# Fitting a minibinder to isopentenyl phosphate kinase

How does a small protein grip a surface with few polar handles? This site on an archaeal isopentenyl phosphate kinase centres on a helix that displays alanine, leucine and methionine, with charged residues, loops and a short strand nearby. A binder has to fit that low, greasy surface while accommodating the polar groups around it.

The target sequence is: MEVLSTESLTIIVMRDTVVVKWGGGLITNKSVPCSPDSEIISKLADELMSYVMEGNDVILVHGAGSFGHLKAKQHRIHLGYSGEIKQMLVVDEIRKDMMALNALVMASITSVGAKTFHPHRWAKNTGSDFLGALPHSSPVTVVHGDVVPTDDVKRFGILSGDHLVERYALEKKNVKRVVFAMRGADGILARPPDVATEVDLIEEFDVNMSFQSVHHEEIDVTGGIGLKVSCGIRIAQSGTDVHFINGDISHRLGLAMRGLPVRGTIIHGGNN

The starting binder, 73 residues long, is: MTDAQIRAMIRQLHEEAKAAKSNKSKKKALLFATALGIATGLQDELDEVAKEMDPDLKRMFDVIREQAKKMFE

Predicted complex (target, then binder):
């Protein structure tokens, strides 16, 4: 009972931060438009909130999955404005669908202080060099993949959650690790998932020794594992450990967020 | 999603809250419905489902709606 205001004035506590990606394919059912996987969202949220309650901060980035992918592909939103006015209506519809998915994510983490910042309202351009000051709120900041404005004749484009993860990991102070939670694989596989076996799981590597062997993938994979690996390698080159885990399996997210042993892939951070 | 589809999701979550056996499950369903209505601008649907609630569920819903305002401003 001696905890007095005078000591609180002299103590500056730096909270550990973890950047977490909830893949769109993990939190939604891909085969049904706008179909959330509420059970998985609740399980991931419980593990995330447990880590936050230990006195830690989280940057939560989530994907779009079935709330964005099909409409974006059907109307070529990823290619930007084609001259068809209908595309602008579809952009608005995708943004509304993403805000609905985000609402379910936010509802899942109500035991902790969390705030969402929708990228179409603050970010501009796509890719790892997108513009806009990164918003934040302690203990939990939430952002997501989105259709954002661009400075060119394309008018809009898709800003990937993976690029958001990268930027937060590189710019936010005191990021201890990054965790990509995915569906369909236990981590990064040496072969495509449809032909891979248990021996194809790449359990660990560092950026100085295996960068080229992991980097070669077919370029036609849109927003798939190749982008996650590329972002992860750049994050690890800055000195931060990057984990890839199967988010469908209970407890793996919580273990990875704490840097504890867990089945998956780790890209070890390089020297600064 | 259209407004009609979102209203149907809100009504389904209300039915799930009514059917749930625990207060924890009731609160979760009501919170999802509330967050969805606020984020999509369909608070009138939240008002409509509230009219159908028994007094105990309504009290729970009112507390949840106040909490959700802070999450979305």
């Amino acid at each position: 009972m001696e905890v007095l205001s005078t000591e609180s004035l002299t103590i500056i506590v730096m909270r550990d931060t973890v950047v977490v990606k909830w893949g769109g394919g993990l939190i939604t059912n891909k085969s049904v438009p706008c179909s959330p996987d509420s059970e998985i969202i609740s399980k991931l949220a419980d593990e995330l909130m447990s880590y936050v309650m230990e006195g830690n901060d989280v940057i939560l980035v989530h994907g779009a999955g079935s709330f964005g992918h099909l409409k974006a592909k059907q109307h070529r939103i990823h290619l930007g404005y084609s001259g068809e006015i209908k595309q602008m209506l579809v952009v608005d519809e995708i943004r509304k669908d993403m805000m609905a998915l985000n609402a379910l994510v936010m509802a899942s983490i109500t035991s902790v202080g969390a705030k969402t910042f929708h990228p179409h309202r603050w970010a501009k351009n796509t890719g790892s060099d997108f513009l806009g000051a990164l918003p934040h709120s302690s203990p939990v900041t939430v952002v997501h993949g989105d259709v954002v404005p661009t400075d060119d004749v394309k008018r809009f484009g898709i800003l990937s959650g993976d690029h958001l993860v990268e930027r937060y990991a590189l710019e936010k102070k005191n990021v201890k690790r990054v965790v990509f939670a995915m569906r369909g694989a236990d981590g990064i596989l040496a072969r495509p998932p449809d032909v891979a076996t248990e021996v194809d799981l790449i359990e660990e590597f560092d950026v100085n020794m295996s960068f080229q062997s992991v980097h070669h993938e077919e370029i036609d994979v849109t927003g798939g594992i190749g982008l996650k690996v590329s972002c992860g390698i750049r994050i690890a080159q800055s000195g931060t450990d990057v984990h890839f885990i199967n988010g469908d399996i209970s407890h793996r997210l919580g273990l990875a967020m704490r840097g504890l042993p867990v089945r998956g892939t780790i890209i070890h951070g390089g020297n600064n | 999603m259209t407004d009609a589809q979102i209203r149907a999701m809100i009504r389904q979550l209300h039915e799930e809250a009514k059917a749930a056996k625990s207060n924890k499950s009731k609160k979760k369903a009501l919170l999802f419905a509330t967050a969805l209505g606020i984020a999509t601008g369909l608070q009138d649907e939240l008002d409509e489902v509230a009219k159908e609630m028994d007094p105990d569920l309504k009290r729970m819903f009112d507390v949840i709606r106040e909490q959700a305002k802070k999450m979305f401003e």

All structures here are predicted, and every change in binding is a computer's assessment of them, with nothing measured. Each candidate makes an edit to the parent, meaning the best design so far, and is compared with it.

1. The binder's Leu31, in helix 2, rests against the target's Ala107 and Thr110. Is L31D a gain, a loss or a wash? The prediction is a wash, and the parent stays. Asp31 only grazes those residues, and the binder's Met71 loses touch with target Thr110. The leucine's contacts seem to be dispensable here.

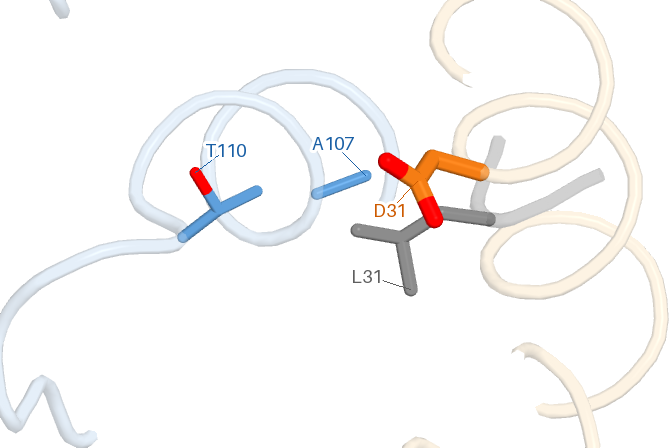
L31D beside target Ala107 and Thr110, with the old side chain in gray, the new one in orange and target residues in blue. Dashes in these pictures mark polar contacts in a single prediction; the discussion ignores those that don't recur across predictions.

2. In helix 4, the binder's Phe72 lies against target Ala103 and Met106. Does F72V reduce predicted affinity? Yes, it does, so the edit is dropped. Val72 finds no stable contact, while binder Leu31 parts from target Thr110 and binder Met71 from target Met106. Valine is probably too short to stand in for the ring.

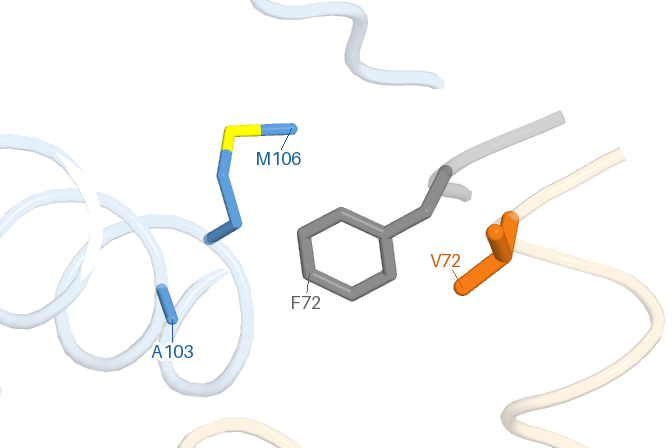
F72V with target Ala103 and Met106.

3. Next door, the binder's Met71 touches target Met106 and Thr110. Were the binder to carry M71G, how would it fare? It is expected to be on par with the parent, which is retained. Gly71 has no lasting contact, binder Leu31 loses target Thr110, and binder Phe72 loses target Ala103 and Met106. The methionine apparently adds little, though the contacts do not explain why the other losses go unpunished.

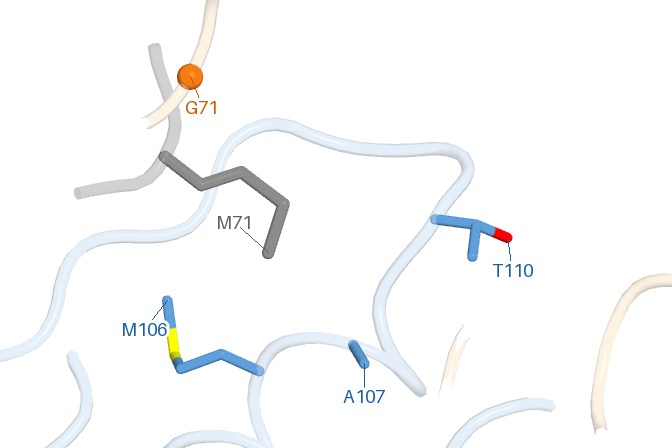
M71G with target Met106, Ala107 and Thr110.

4. The binder's Met1, in the loop before helix 1, nestles against target Cys34 and Phe67 and makes a backbone hydrogen bond to target Asp97. What is the call on M1V: keep, cut or indifferent? Cut, because modelled binding worsens. Val1 preserves the hydrogen bond and the Cys34 contact but misses Phe67, suggesting that methionine's long, flexible side chain is useful for reaching that ring.

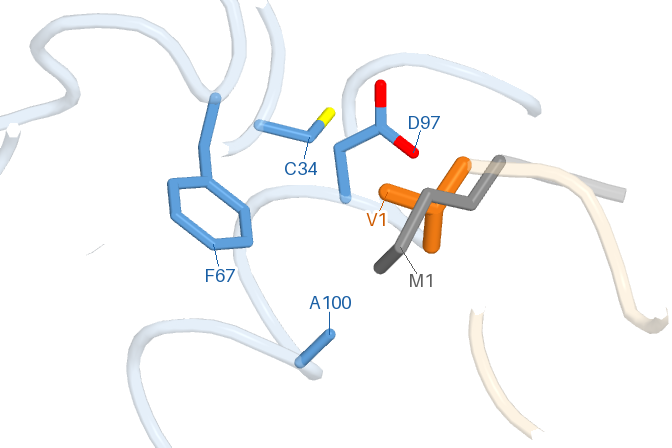
M1V with target Cys34, Phe67, Asp97 and Ala100.

5. Lys28, in the binder's helix 2, hydrogen-bonds to target Ser42. Does K28Y come out ahead, behind or level? It comes out behind in the prediction, so lysine stays. Tyr28 merely brushes target Ser42 and Asp46, and the hydrogen bond is gone. A stiff ring may be unable to put its polar tip where lysine can.

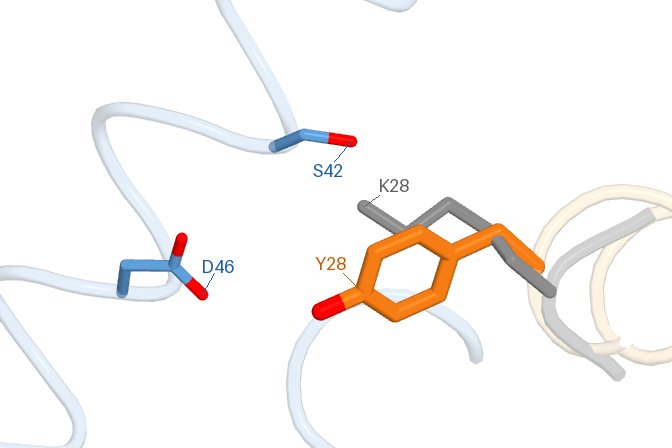
K28Y with target Ser42 and Asp46.

6. The binder's Leu31 still sits against target Ala107 and Thr110. Does L31I, a swap for its isomer, weaken computed binding? Yes, and the parent stands. Ile31 holds on to Ala107, but both it and binder Met71 lose Thr110. Aspartate gave up similar contacts at no cost, so the cause may instead be isoleucine's branch next to the backbone, which can sit awkwardly in a helix.

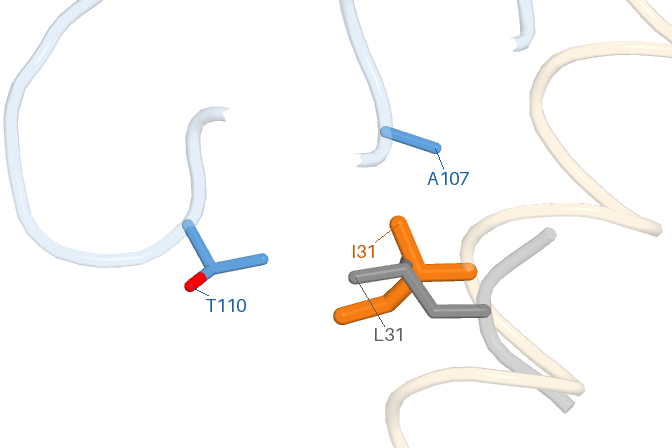
L31I with target Ala107 and Thr110.

7. The ring of binder Phe72 covers target Ala103 and Met106. How would a candidate with F72W compare with the parent? Its predicted binding is weaker, so phenylalanine remains. Trp72 keeps Met106 but trades Ala103 for target Thr116. Binder Glu73 picks up target Phe117, and binder Met71 loses target Thr110. The larger ring seems to fit this spot less well, despite the new contacts.

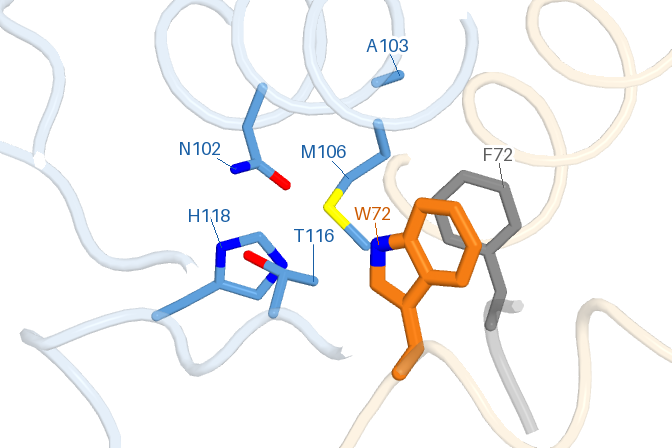
F72W with target Asn102, Ala103, Met106, Thr116 and His118.

8. The binder's Met71 leans on target Met106 and Thr110. Is M71W one to keep, cut or shrug at? Keep: predicted binding improves greatly, and this candidate becomes the parent. Trp71 touches target Met106, Ala107 and Thr110, and its backbone hydrogen-bonds to the backbone of Thr116 in the target's strand. Binder Phe72 shifts from target Ala103 and Met106 to Thr116, and binder Phe32 from target Ala107 to Ala103. Since removing the side chain at 71 cost nothing, the gain may owe more to the new backbone pairing than to bulk.

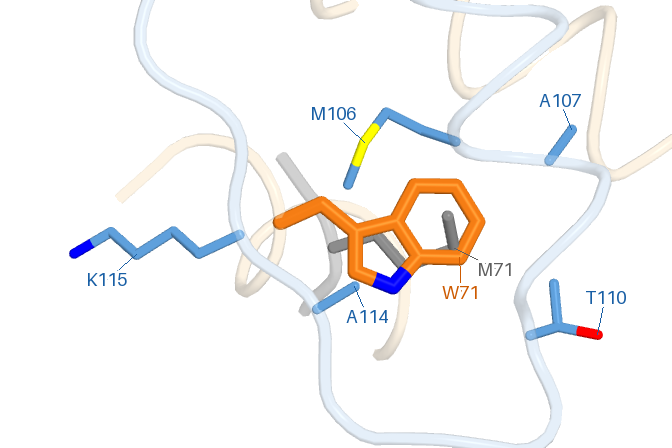
M71W with target Met106, Ala107, Thr110, Ala114 and Lys115.

9. In this parent, Phe32 of the binder's helix 2 meets target Ala103 and Leu104. Gain, loss or wash for F32K? It is a predicted gain, and the edit is carried forward. Lys32 lies along target Leu104 and Ala107, while binder Met1, Leu36 and Thr40 gain contact with target Phe67, Leu104 and Ala100, respectively. Lysine offers a slim hydrocarbon stem with a water-friendly tip, which may let the helix settle more snugly than the ring did.

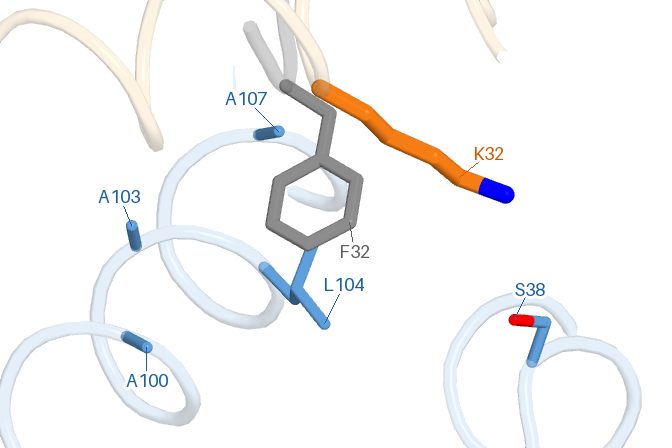
F32K with target Ser38, Ala100, Ala103, Leu104 and Ala107.

10. With Trp71 and Lys32 in the binder, its Leu31 touches only target Thr110. Does L31D lower modelled affinity in this setting? No, it raises predicted affinity and joins the parent. Asp31 contacts target Ala107 and Thr110 and hydrogen-bonds to the threonine, as binder Lys27 now does too. Binder Trp71 gives up Ala107. The same edit was neutral earlier, so the intervening edits, alone or together, may have placed the aspartate where it can use a polar partner.

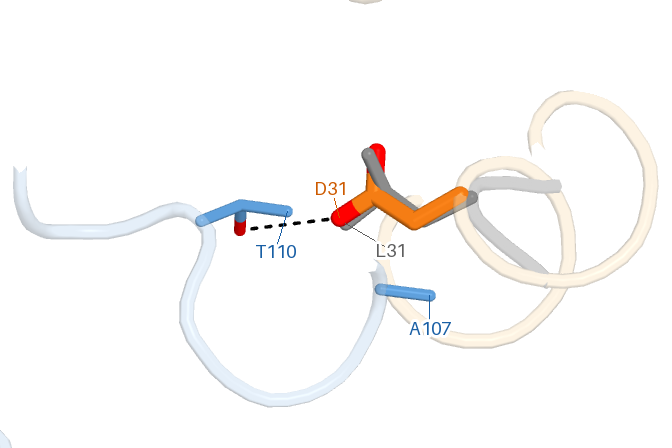
L31D with target Ala107 and Thr110.

11. The binder's Phe72 now contacts target Ala103, Met106 and Thr116. Were the binder to carry F72L, where would it rank? Far below the parent in predicted binding, so the edit is left out. Leu72 retains only Met106. Binder Trp71 regains target Ala107 but loses its backbone bond to Thr116, and binder Leu36 leaves target Leu104. The flat ring may both span this patch and steady the neighbouring backbone.

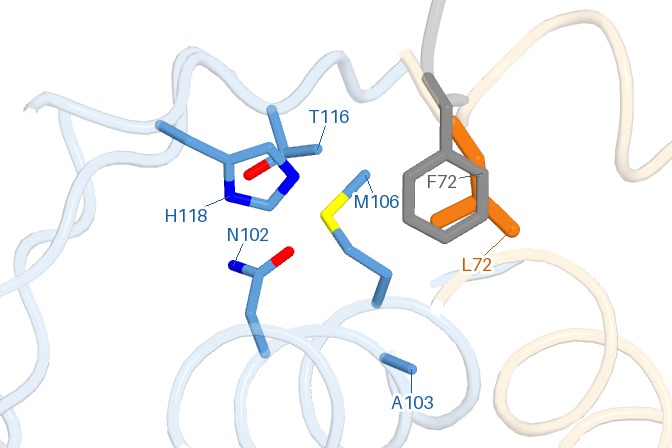
F72L with target Asn102, Ala103, Met106, Thr116 and His118.

12. Asp3, in the binder's helix 1, forms a salt bridge with target Lys96. Keep, cut or indifferent on D3N? Indifferent: computed binding is flat, and the parent keeps its aspartate. Asn3 hydrogen-bonds to the same lysine, so a neutral polar partner appears to serve about as well as a charged one.

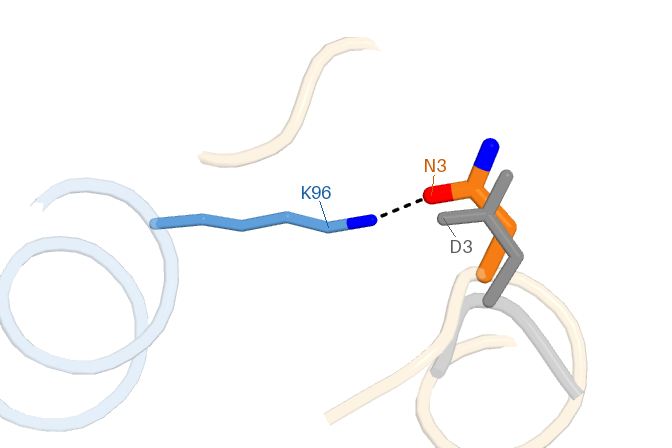
D3N with target Lys96.

13. The binder's Trp71 lies over target Met106 and Thr110, with its backbone bonded to target Thr116. Does W71S help, hurt or make no difference? It makes about no difference to predicted binding, so tryptophan stays. Ser71 gives up the greasy contacts but preserves the Thr116 bond and adds a hydrogen bond to the backbone of target Ala114. Binder Ile6 and Leu36 also reach target Lys96 and Ala103, respectively. This supports the idea that bonding to the strand matters more than size, although the new contacts may be compensating.

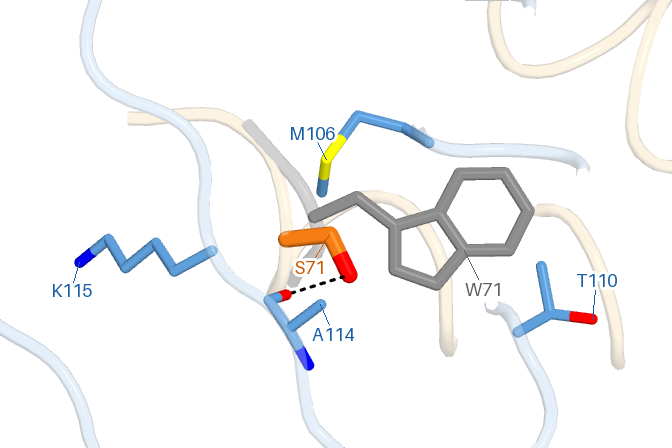
W71S with target Met106, Thr110, Ala114 and Lys115.

14. The binder's Phe72 bridges target Ala103, Met106 and Thr116. Does F72I cost computed affinity? Yes, the predicted loss is large, and the parent is unchanged. Ile72 only skims target Lys115, Thr116 and His118. Hydrophobicity alone seems insufficient, as a branched side chain does not reproduce the ring's shape and reach.

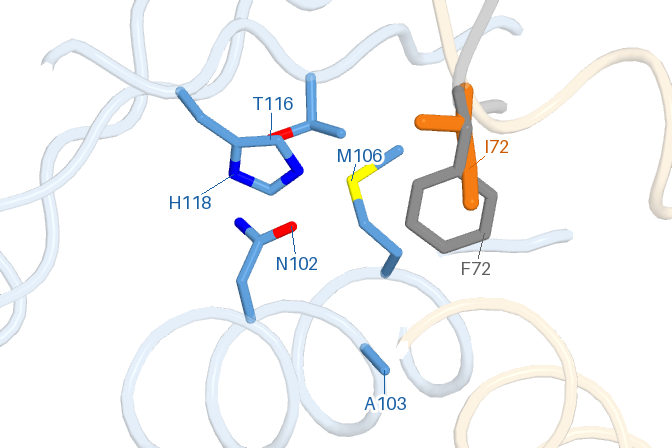
F72I with target Asn102, Ala103, Met106, Thr116 and His118.

The best design is candidate 10, which combines M71W, F32K and L31D. It ranks far above the start in predicted binding, and its interface is modelled with confidence.

Its sequence is: MTDAQIRAMIRQLHEEAKAAKSNKSKKKALDKATALGIATGLQDELDEVAKEMDPDLKRMFDVIREQAKKWFE

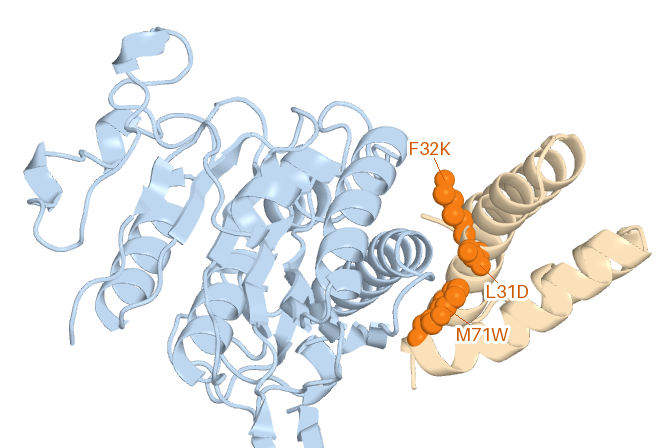
The final complex, with the target in pale blue, the binder in pale orange and the side chains changed by L31D, F32K and M71W as orange spheres.

So what does this target want from a binder? The predictions most clearly favor phenylalanine at binder position 72, against target Ala103, Met106 and Thr116. Valine, tryptophan, leucine and isoleucine all do worse there. At binder position 71, the predictions favor a residue whose backbone pairs with target Thr116, which both tryptophan and serine manage.

Along the binder's helix 2, Ala35, Leu36 and Thr40 cover target Ala100, Ala103 and Leu104, though no edit tests them. The predictions prefer lysine to phenylalanine at binder position 32, and favor aspartate at 31 once it can join binder Lys27 in hydrogen-bonding to target Thr110. They argue against isoleucine at 31 and tyrosine at 28, although Lys28 makes no lasting contact with the target in the final model.

At the binder's N-terminus, the predictions favor methionine over the shorter valine for reaching target Cys34 and Phe67, and accept either aspartate or asparagine at position 3 as a partner for target Lys96.